Mutations in a nanobody designed against a Helicobacter protein

The target is a Helicobacter protein containing a putative pyridoxamine 5'-phosphate oxidase domain.

Target sequence: MDAKIKNFVSSNHLLALSVLDNQQEIYTASCYYAFCEKYISLVFKSMQDCKHIQFAKCNPKVGVIIAEDSKKLHLIKGLQIKASFRESLENERALYYKRFPYALLGNGEVFTLDILWAKYTDNTLLMEKKLIYQRNL

Starting nanobody (the binder), numbered sequentially along the chain: EVQLQESGGGLVQAGGSLRLSCAASGSISDDAIMGWYRQAPGKQREVVAVIADEDEEYYVDSVKGRFTISRDNAKNTVYLQMNSLKPEDTAVYYCNVMDLSGDGTDEWGKGTLVTVSS

Modelled complex:
């Protein structure tokens, strides 16, 4: 993964998740996340009974957006992601809570999105404004 | 491998105090999250207090102002000072360590029983 993509994903904390429901319609939720460089994955917390968790368990192919919320449009950076949903490993749980220790006071579980493909757009770059990541299988 | 050993539990009357200790064997990083959890009979395990990087302390609302978490990095030990104890505080208290160093760890102690009589 290109260092510019790693820096962007590591410096942000909020993602928008899109999943398919049982009727093949789009369902969307927002989640706070931590980036796991070891597995090239996004780790987030939700309740087990949330709709986006139930739907992602049934259809693990999901979409993700990470974007800056800024009025300075010429400085906007964003990441479009195709990911696969799974249960988190023990070290991914620890990574999430190291990022968000306060979250230990709340209920819920930690889950993981494996990044399969990503397109990074950076309006601050003069020449090449888009970078692609593709996971090697 | 990290192993955790709790001590300091026992029987105390309401309004009393106890100090719990949890000694960790093995290597723990300075930025590990250490914490205390409790499980009352017939209930799920719940968080009580955690101490994170730079000794930031977090407490569940039911124990704020009564309980204090602290740690001694030289002894690899975390403490829970429990004051103004109530019968509702009766539970088995568990120590936990979350550490990212090496392969990552999420380790639990065996627990120590605290009984608060009315």
């Amino acid at each position: 993964m290109d260092a510019k993509i790693k820096n962007f994903v590591s410096s942000n904390h909020l993602l928008a998740l899109s999943v398919l429901d049982n009727q093949q319609e789009i369902y969307t939720a927002s989640c706070y996340y931590a980036f796991c460089e070891k597995y090239i994955s996004l780790v987030f917390k939700s309740m087990q009974d949330c709709k986006h968790i139930q739907f992602a368990k049934c259809n693990p192919k999901v979409g993700v957006i990470i974007a800056e919320d800024s009025k300075k449009l010429h400085l906007i950076k964003g990441l479009q992601i195709k990911a696969s949903f799974r249960e988190s490993l023990e070290n991914e749980r620890a990574l999430y809570y190291k990022r968000f220790p306060y979250a230990l006071l709340g209920n819920g579980e930690v889950f993981t999105l494996d990044i399969l493909w990503a397109k990074y757009t950076d309006n601050t770059l003069l020449m090449e404004k888009k970078l692609i990541y593709q996971r090697n299988l | 491998e990290v192993q955790l050993q709790e001590s300091g539990g026992g029987l105390v009357q309401a309004g009393g105090s106890l100090r719990l200790s949890c000694a960790a064997s093995g290597s723990i990083s300075d930025d590990a999250i250490m914490g205390w959890y409790r499980q009352a009979p017939g209930k799920q395990r719940e968080v009580v207090a955690v101490i994170a990087d730079e000794d930031e302390e977090y407490y569940v609302d039911s124990v704020k102002g009564r309980f204090t978490i602290s740690r001694d990095n030289a002894k690899n030990t975390v403490y829970l000072q429990m004051n103004s104890l109530k019968p509702e505080d009766t539970a088995v208290y568990y120590c936990n360590v979350m550490d990212l160093s090496g392969d990552g760890t999420d380790e639990w102690g065996k627990g120590t029983l605290v009984t608060v009589s009315s």

All structures and binding changes described here are computed predictions rather than measurements.

1. The first round tests I33→L in the binder's CDR1, where isoleucine rests against target Y97. The mutation is expected to lower affinity for the target. The variant has no reliable pose. Since the two side chains are equal in size, the site may be sensitive to where they branch.

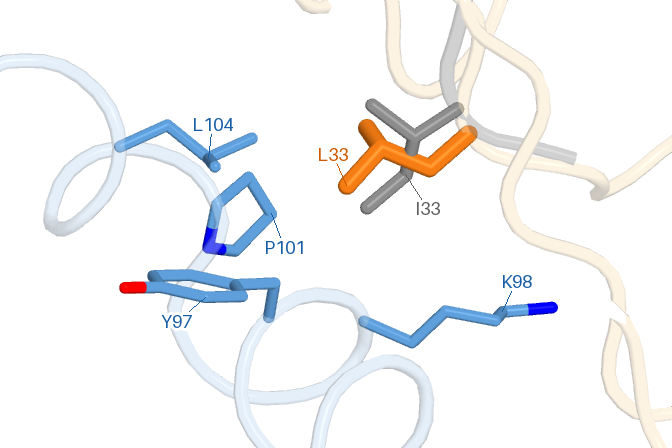
I33→L near target Y97, K98, P101 and L104, with the old side chain gray, the new one orange and target residues blue. These views use one predicted model apiece and draw its polar contacts as dashes; the text follows the consensus of the predictions, so the two can differ.

2. V50→W replaces a CDR2 valine that contacts target L104. The variant's predicted affinity decreases sharply. The binder cannot be placed with confidence, plausibly because the indole ring needs far more room than valine occupies.

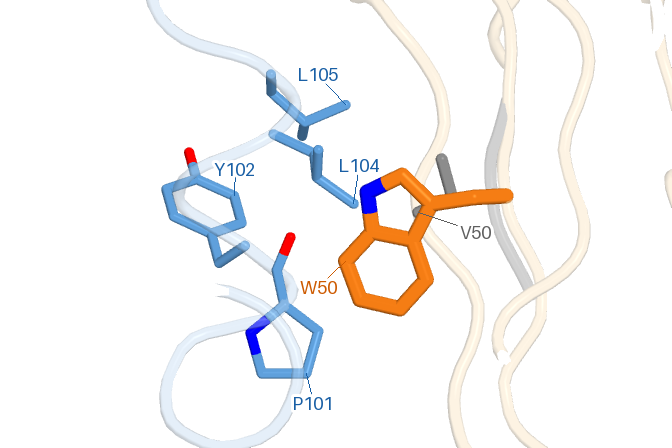
V50→W, overlaid on the earlier pose, with target P101, Y102, L104 and L105.

3. M98→L alters a CDR3 methionine lying against target Y97 and L104. This mutation improves predicted affinity, and the variant becomes the current lead. Leucine keeps the same partners, so the contacts alone do not explain the gain. A shorter, less flexible side chain may fit this hydrophobic patch more snugly.

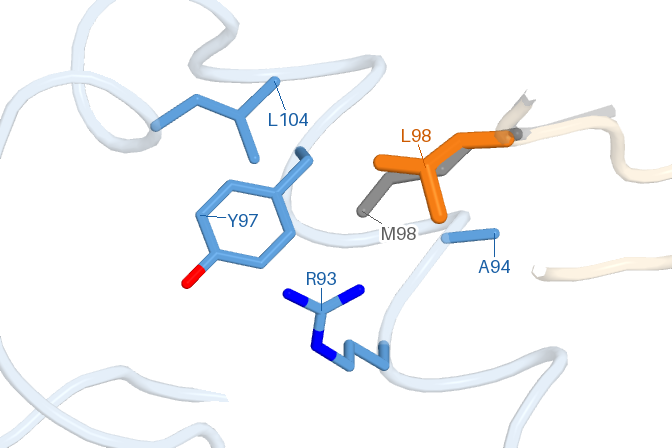
M98→L with target R93, A94, Y97 and L104.

4. L98→F changes the new leucine, which touches target Y97 and L104. Phenylalanine here is expected to lower affinity greatly. No dependable pose emerges, suggesting that a space suited to aliphatic chains cannot take a rigid ring.

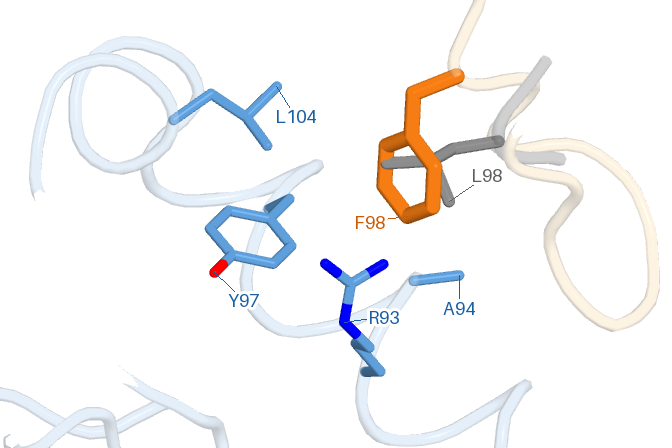
L98→F with target R93, A94, Y97 and L104.

5. Y58→I and D106→N are made together. Binder Y58, in CDR2, covers target P101, Y102 and L105. Binder D106, in CDR3, forms a salt bridge with target R93 and sits against the like-charged E90, with a backbone hydrogen bond to it. Predicted affinity falls steeply. The pose is uncertain, and the loss of the ring, the charge or both could be responsible.

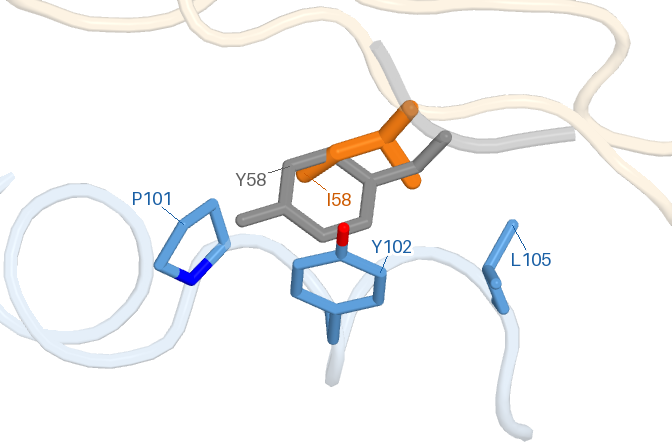
Y58→I with target P101, Y102 and L105.

6. This round pairs Y58→W, at the contact with target P101, Y102 and L105, with L100→Y, at a CDR3 leucine touching target N91, A94, L95 and K98. The pair weakens predicted affinity. Tryptophan retains the partners of Y58, and binder D103 gains a salt bridge to target K38, but binder Y100 and I33 both lose target K98. Poorer packing around that lysine may be the cost, although neither mutation is isolated.

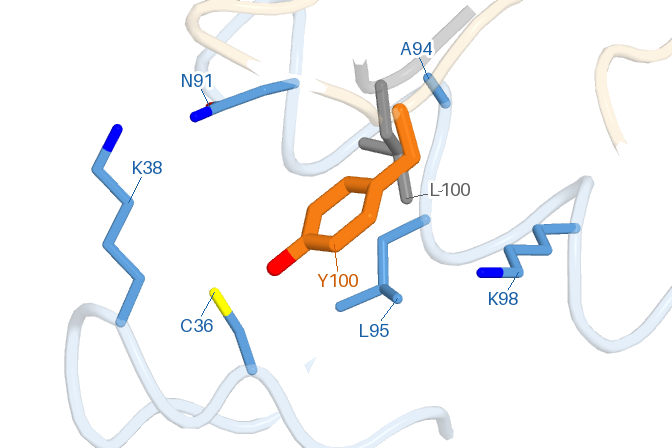
L100→Y with target K38, N91, A94, L95 and K98.

7. Y58→E alone replaces the ring over target P101, Y102 and L105. It is expected to reduce affinity severely. The binding position becomes unclear, probably because a carboxylate is a poor substitute for an aromatic face on this largely nonpolar surface.

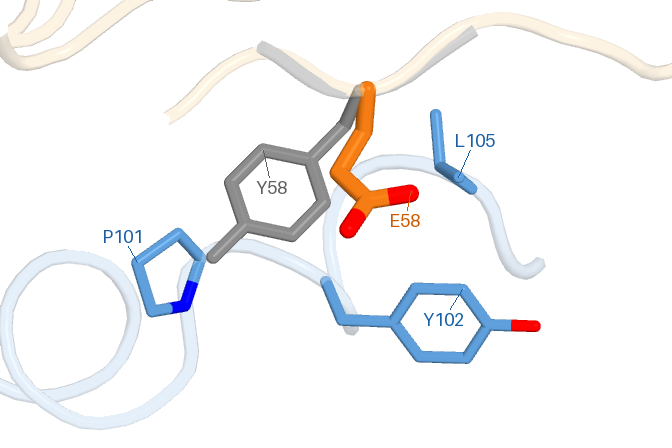
Y58→E, overlaid on the earlier pose, with target P101, Y102 and L105.

8. I33→L is tested again, now in the lead carrying L98, where the isoleucine touches target Y97, K98 and L104. The variant's predicted affinity decreases. Leucine keeps target Y97 and L104 but exchanges K98 for P101, which suggests that isoleucine's shape better supports the contact with the lysine.

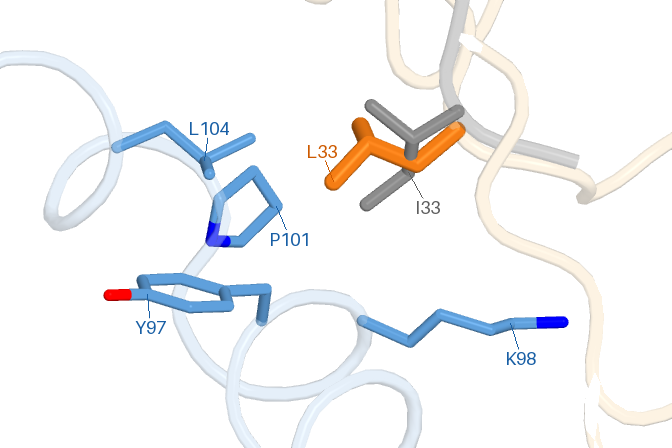
I33→L with target Y97, K98, P101 and L104.

9. I33→Y puts an aromatic residue in place of the same isoleucine, beside target Y97, K98 and L104. This weakens predicted affinity markedly. No trustworthy pose is found, and the ring is probably too large for a closely fitted site.

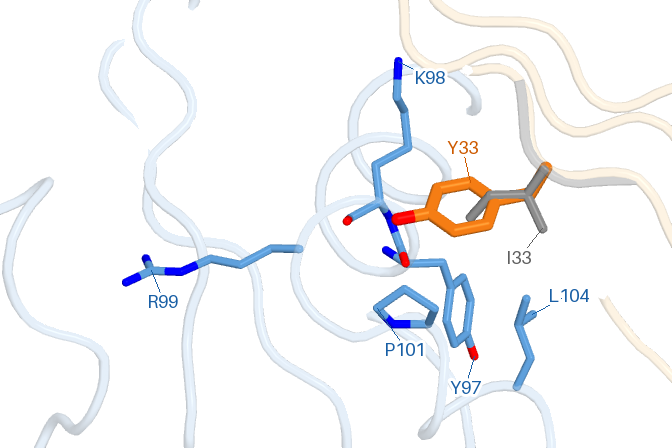
I33→Y, overlaid on the earlier pose, with target Y97, K98, P101 and L104.

10. Y58→V and D106→R change the binder residues facing target P101, Y102 and L105 and target E90 and R93, respectively. Together they are expected to lower affinity. The pose is unresolved. Valine offers less surface than tyrosine, and arginine could repel target R93 even while complementing E90, but the two effects cannot be separated.

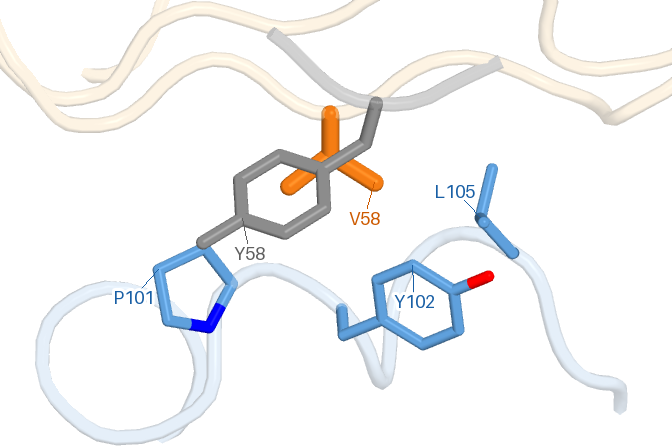
Y58→V with target P101, Y102 and L105.

11. L100→D introduces an acid where leucine touches target N91, A94, L95 and K98. Predicted affinity increases, and this variant becomes the current lead. Aspartate still contacts target A94, L95 and K98 and adds a salt bridge to K98. Binder D99 now pairs with that lysine too, and binder G102 forms backbone hydrogen bonds to target K38 and N91. The gain likely reflects both charge complementarity and a better-seated CDR3 loop.

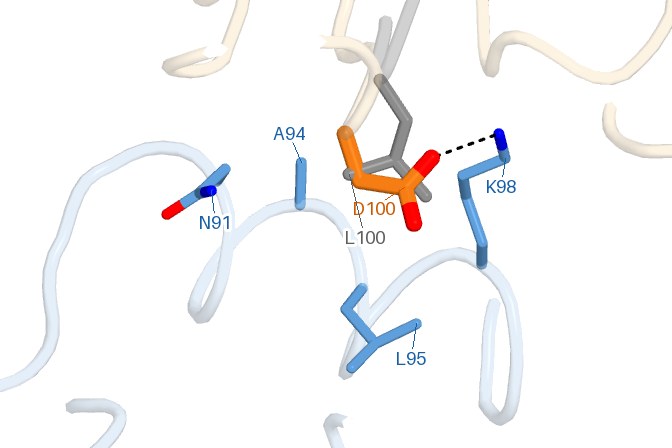
L100→D with target N91, A94, L95 and K98.

12. G102→D adds a side chain to the CDR3 glycine that makes backbone hydrogen bonds to target K38 and N91. The mutation leaves predicted affinity about as it is and is not carried forward. The same bonds persist, presumably because they do not depend on a side chain, and no salt bridge to target K38 appears.

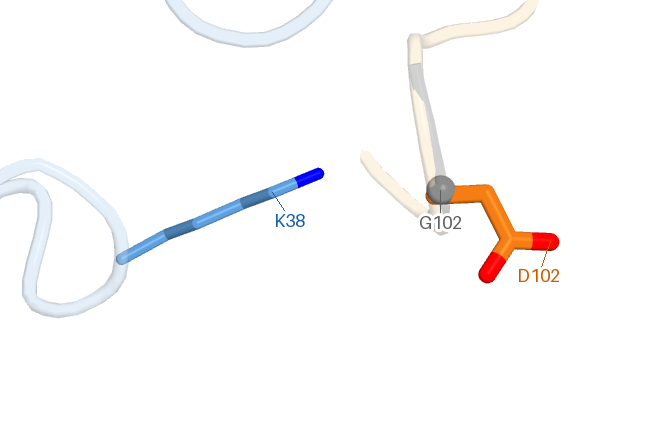
G102→D with target K38.

13. M34→R and T105→I are combined. Binder M34, in CDR1, has no consistent contact with the target, and binder T105, in CDR3, only grazes target E90. The pair is expected to raise affinity, and both enter the current lead. Neither position changes its contacts, but binder D103 gains a main-chain hydrogen bond with the backbone of target N91. An indirect effect on loop conformation is possible, though neither mutation can be credited alone.

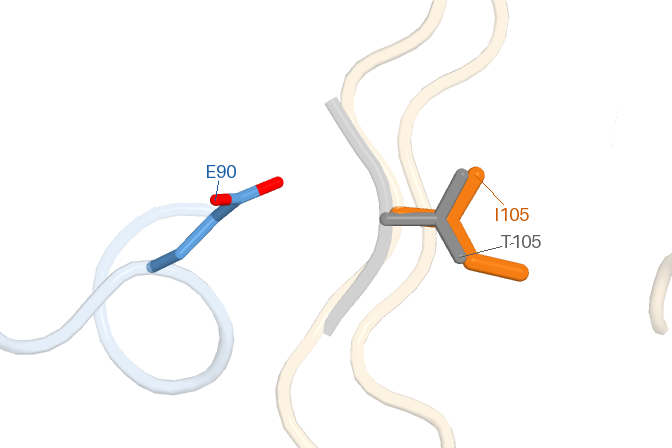
T105→I with target E90.

14. A32→R and D103→N alter a CDR1 alanine that brushes target K98 and the CDR3 aspartate whose backbone bonds to target N91. The variant's predicted affinity drops substantially. No convincing pose remains. Arginine may repel the target lysine, or the loop may need its aspartate, and this round cannot distinguish the two.

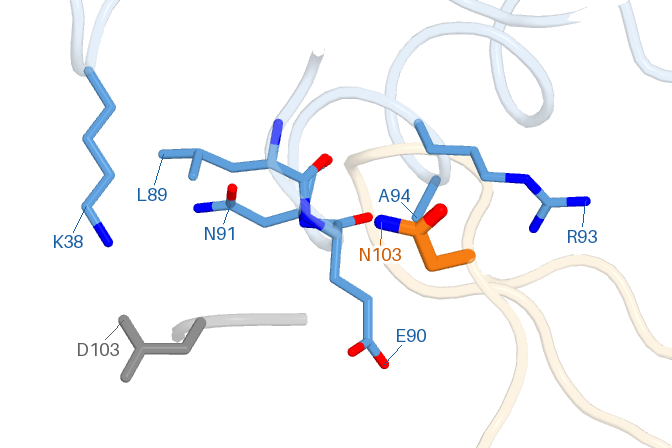
D103→N, overlaid on the earlier pose, with target K38, E90, N91 and R93.

15. D103→H changes only that aspartate, with its backbone bond to target N91. This greatly weakens predicted affinity. Histidine makes no lasting target contact. Although binder I105 now meets target R93, binder D99 loses its salt bridge to target K98, and binder D100 leaves target A94 and L95. The spread of these changes suggests that the aspartate helps position the whole loop.

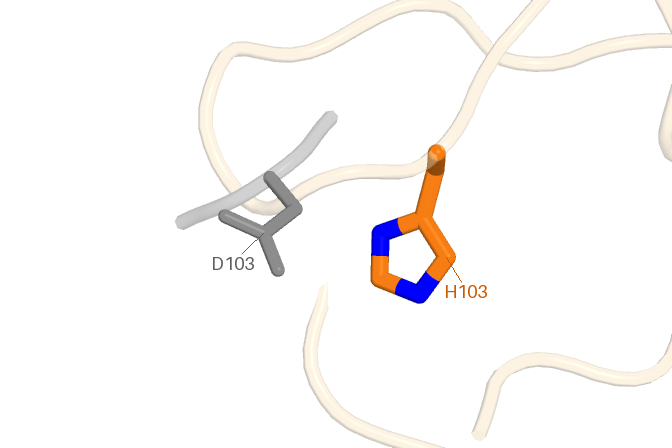
D103→H, with the old binder overlaid on the new pose and no target residue close enough to be drawn.

16. I33→E places an acid at the binder's contact with target Y97, K98 and L104. It is expected to lower affinity drastically. The complex cannot be modelled reliably. Despite the nearby lysine, burying a charge against target Y97 and L104 probably costs more than an ion pair could return.

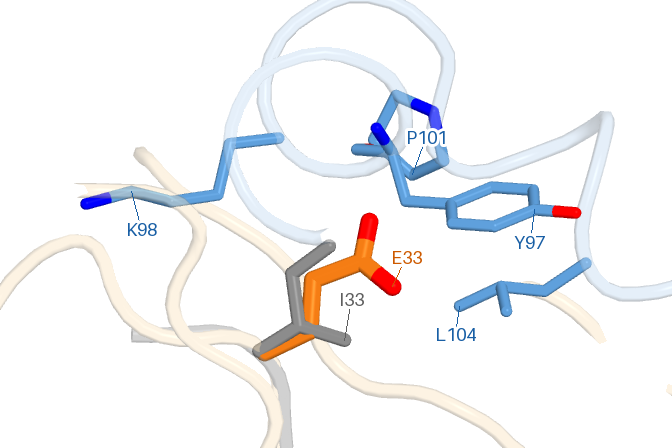
I33→E, overlaid on the earlier pose, with target Y97, K98, P101 and L104.

17. D100→F and I105→D are tested together. Binder D100 lies against target N91, A94 and L95 and is salt-bridged to K98, while binder I105 lightly touches target E90. Predicted affinity decreases heavily. The pose is ambiguous. Phenylalanine forfeits the salt bridge and the new aspartate puts like charge near target E90, so either could contribute.

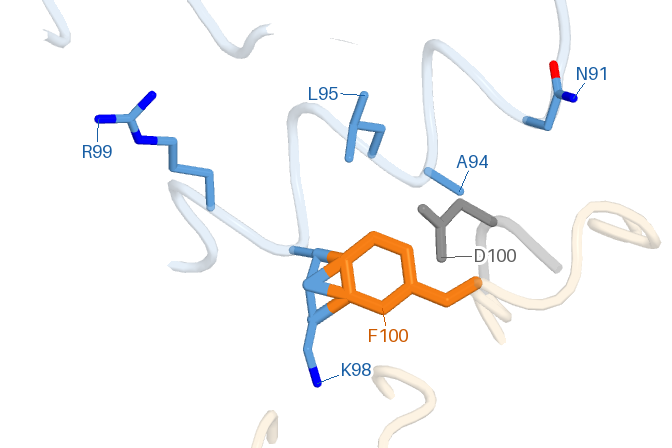
D100→F with target N91, A94, L95 and K98.

18. D99→L replaces a CDR3 aspartate that forms a salt bridge with target K98. This weakens predicted affinity by a wide margin. The variant has no well-defined pose, consistent with that ion pair helping to anchor the loop.

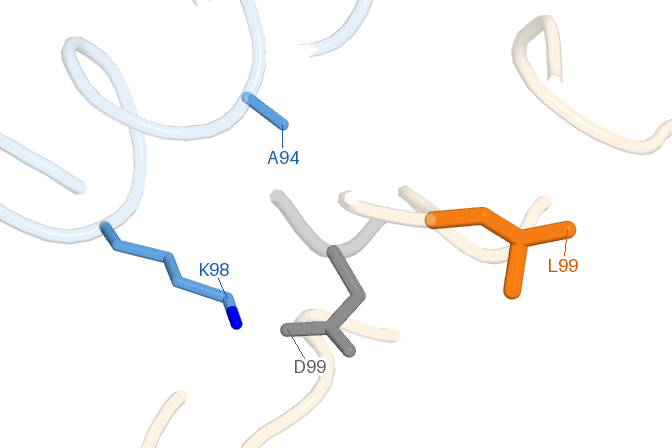
D99→L with target A94 and K98.

The best design is the lead from round 13, carrying M34→R, M98→L, L100→D and T105→I. Its interface is modelled with confidence, and its predicted affinity is far above that of the starting nanobody.

Final sequence: EVQLQESGGGLVQAGGSLRLSCAASGSISDDAIRGWYRQAPGKQREVVAVIADEDEEYYVDSVKGRFTISRDNAKNTVYLQMNSLKPEDTAVYYCNVLDDSGDGIDEWGKGTLVTVSS

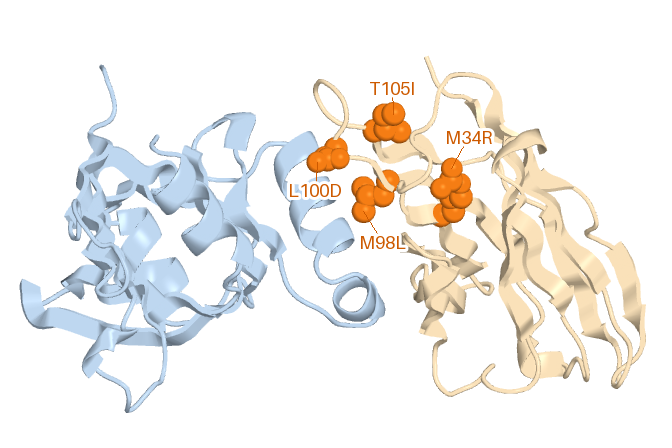
The whole final complex, with the target pale blue, the binder pale orange and side chains that differ from the start as orange spheres.

Against this helical face of the target, the predictions favor closely fitted hydrophobic packing beside acidic side chains. Target Y97 and L104 are best served by aliphatic residues of moderate size, namely isoleucine at binder position 33, valine at 50 and leucine at 98. Binder Y58 covers target P101, Y102 and L105, flanked by binder V47 and A52, and no variant replacing it does as well.

Target K98 is the focus of charge pairing, met by binder D31, D99 and D100, while binder D106 pairs with target R93. Backbone hydrogen bonds from binder positions 102 and 103 hold CDR3 against target K38 and N91. Position 102 accepts glycine or aspartate, whereas 103 appears to need its aspartate. Binder R34 and I105 are supported only as a pair.

The predictions disfavor aromatic rings at binder positions 33, 50 and 98, even the modest change to leucine at 33, acids at the nonpolar contacts made by 33 and 58, and replacement of the aspartates at 99 and 103.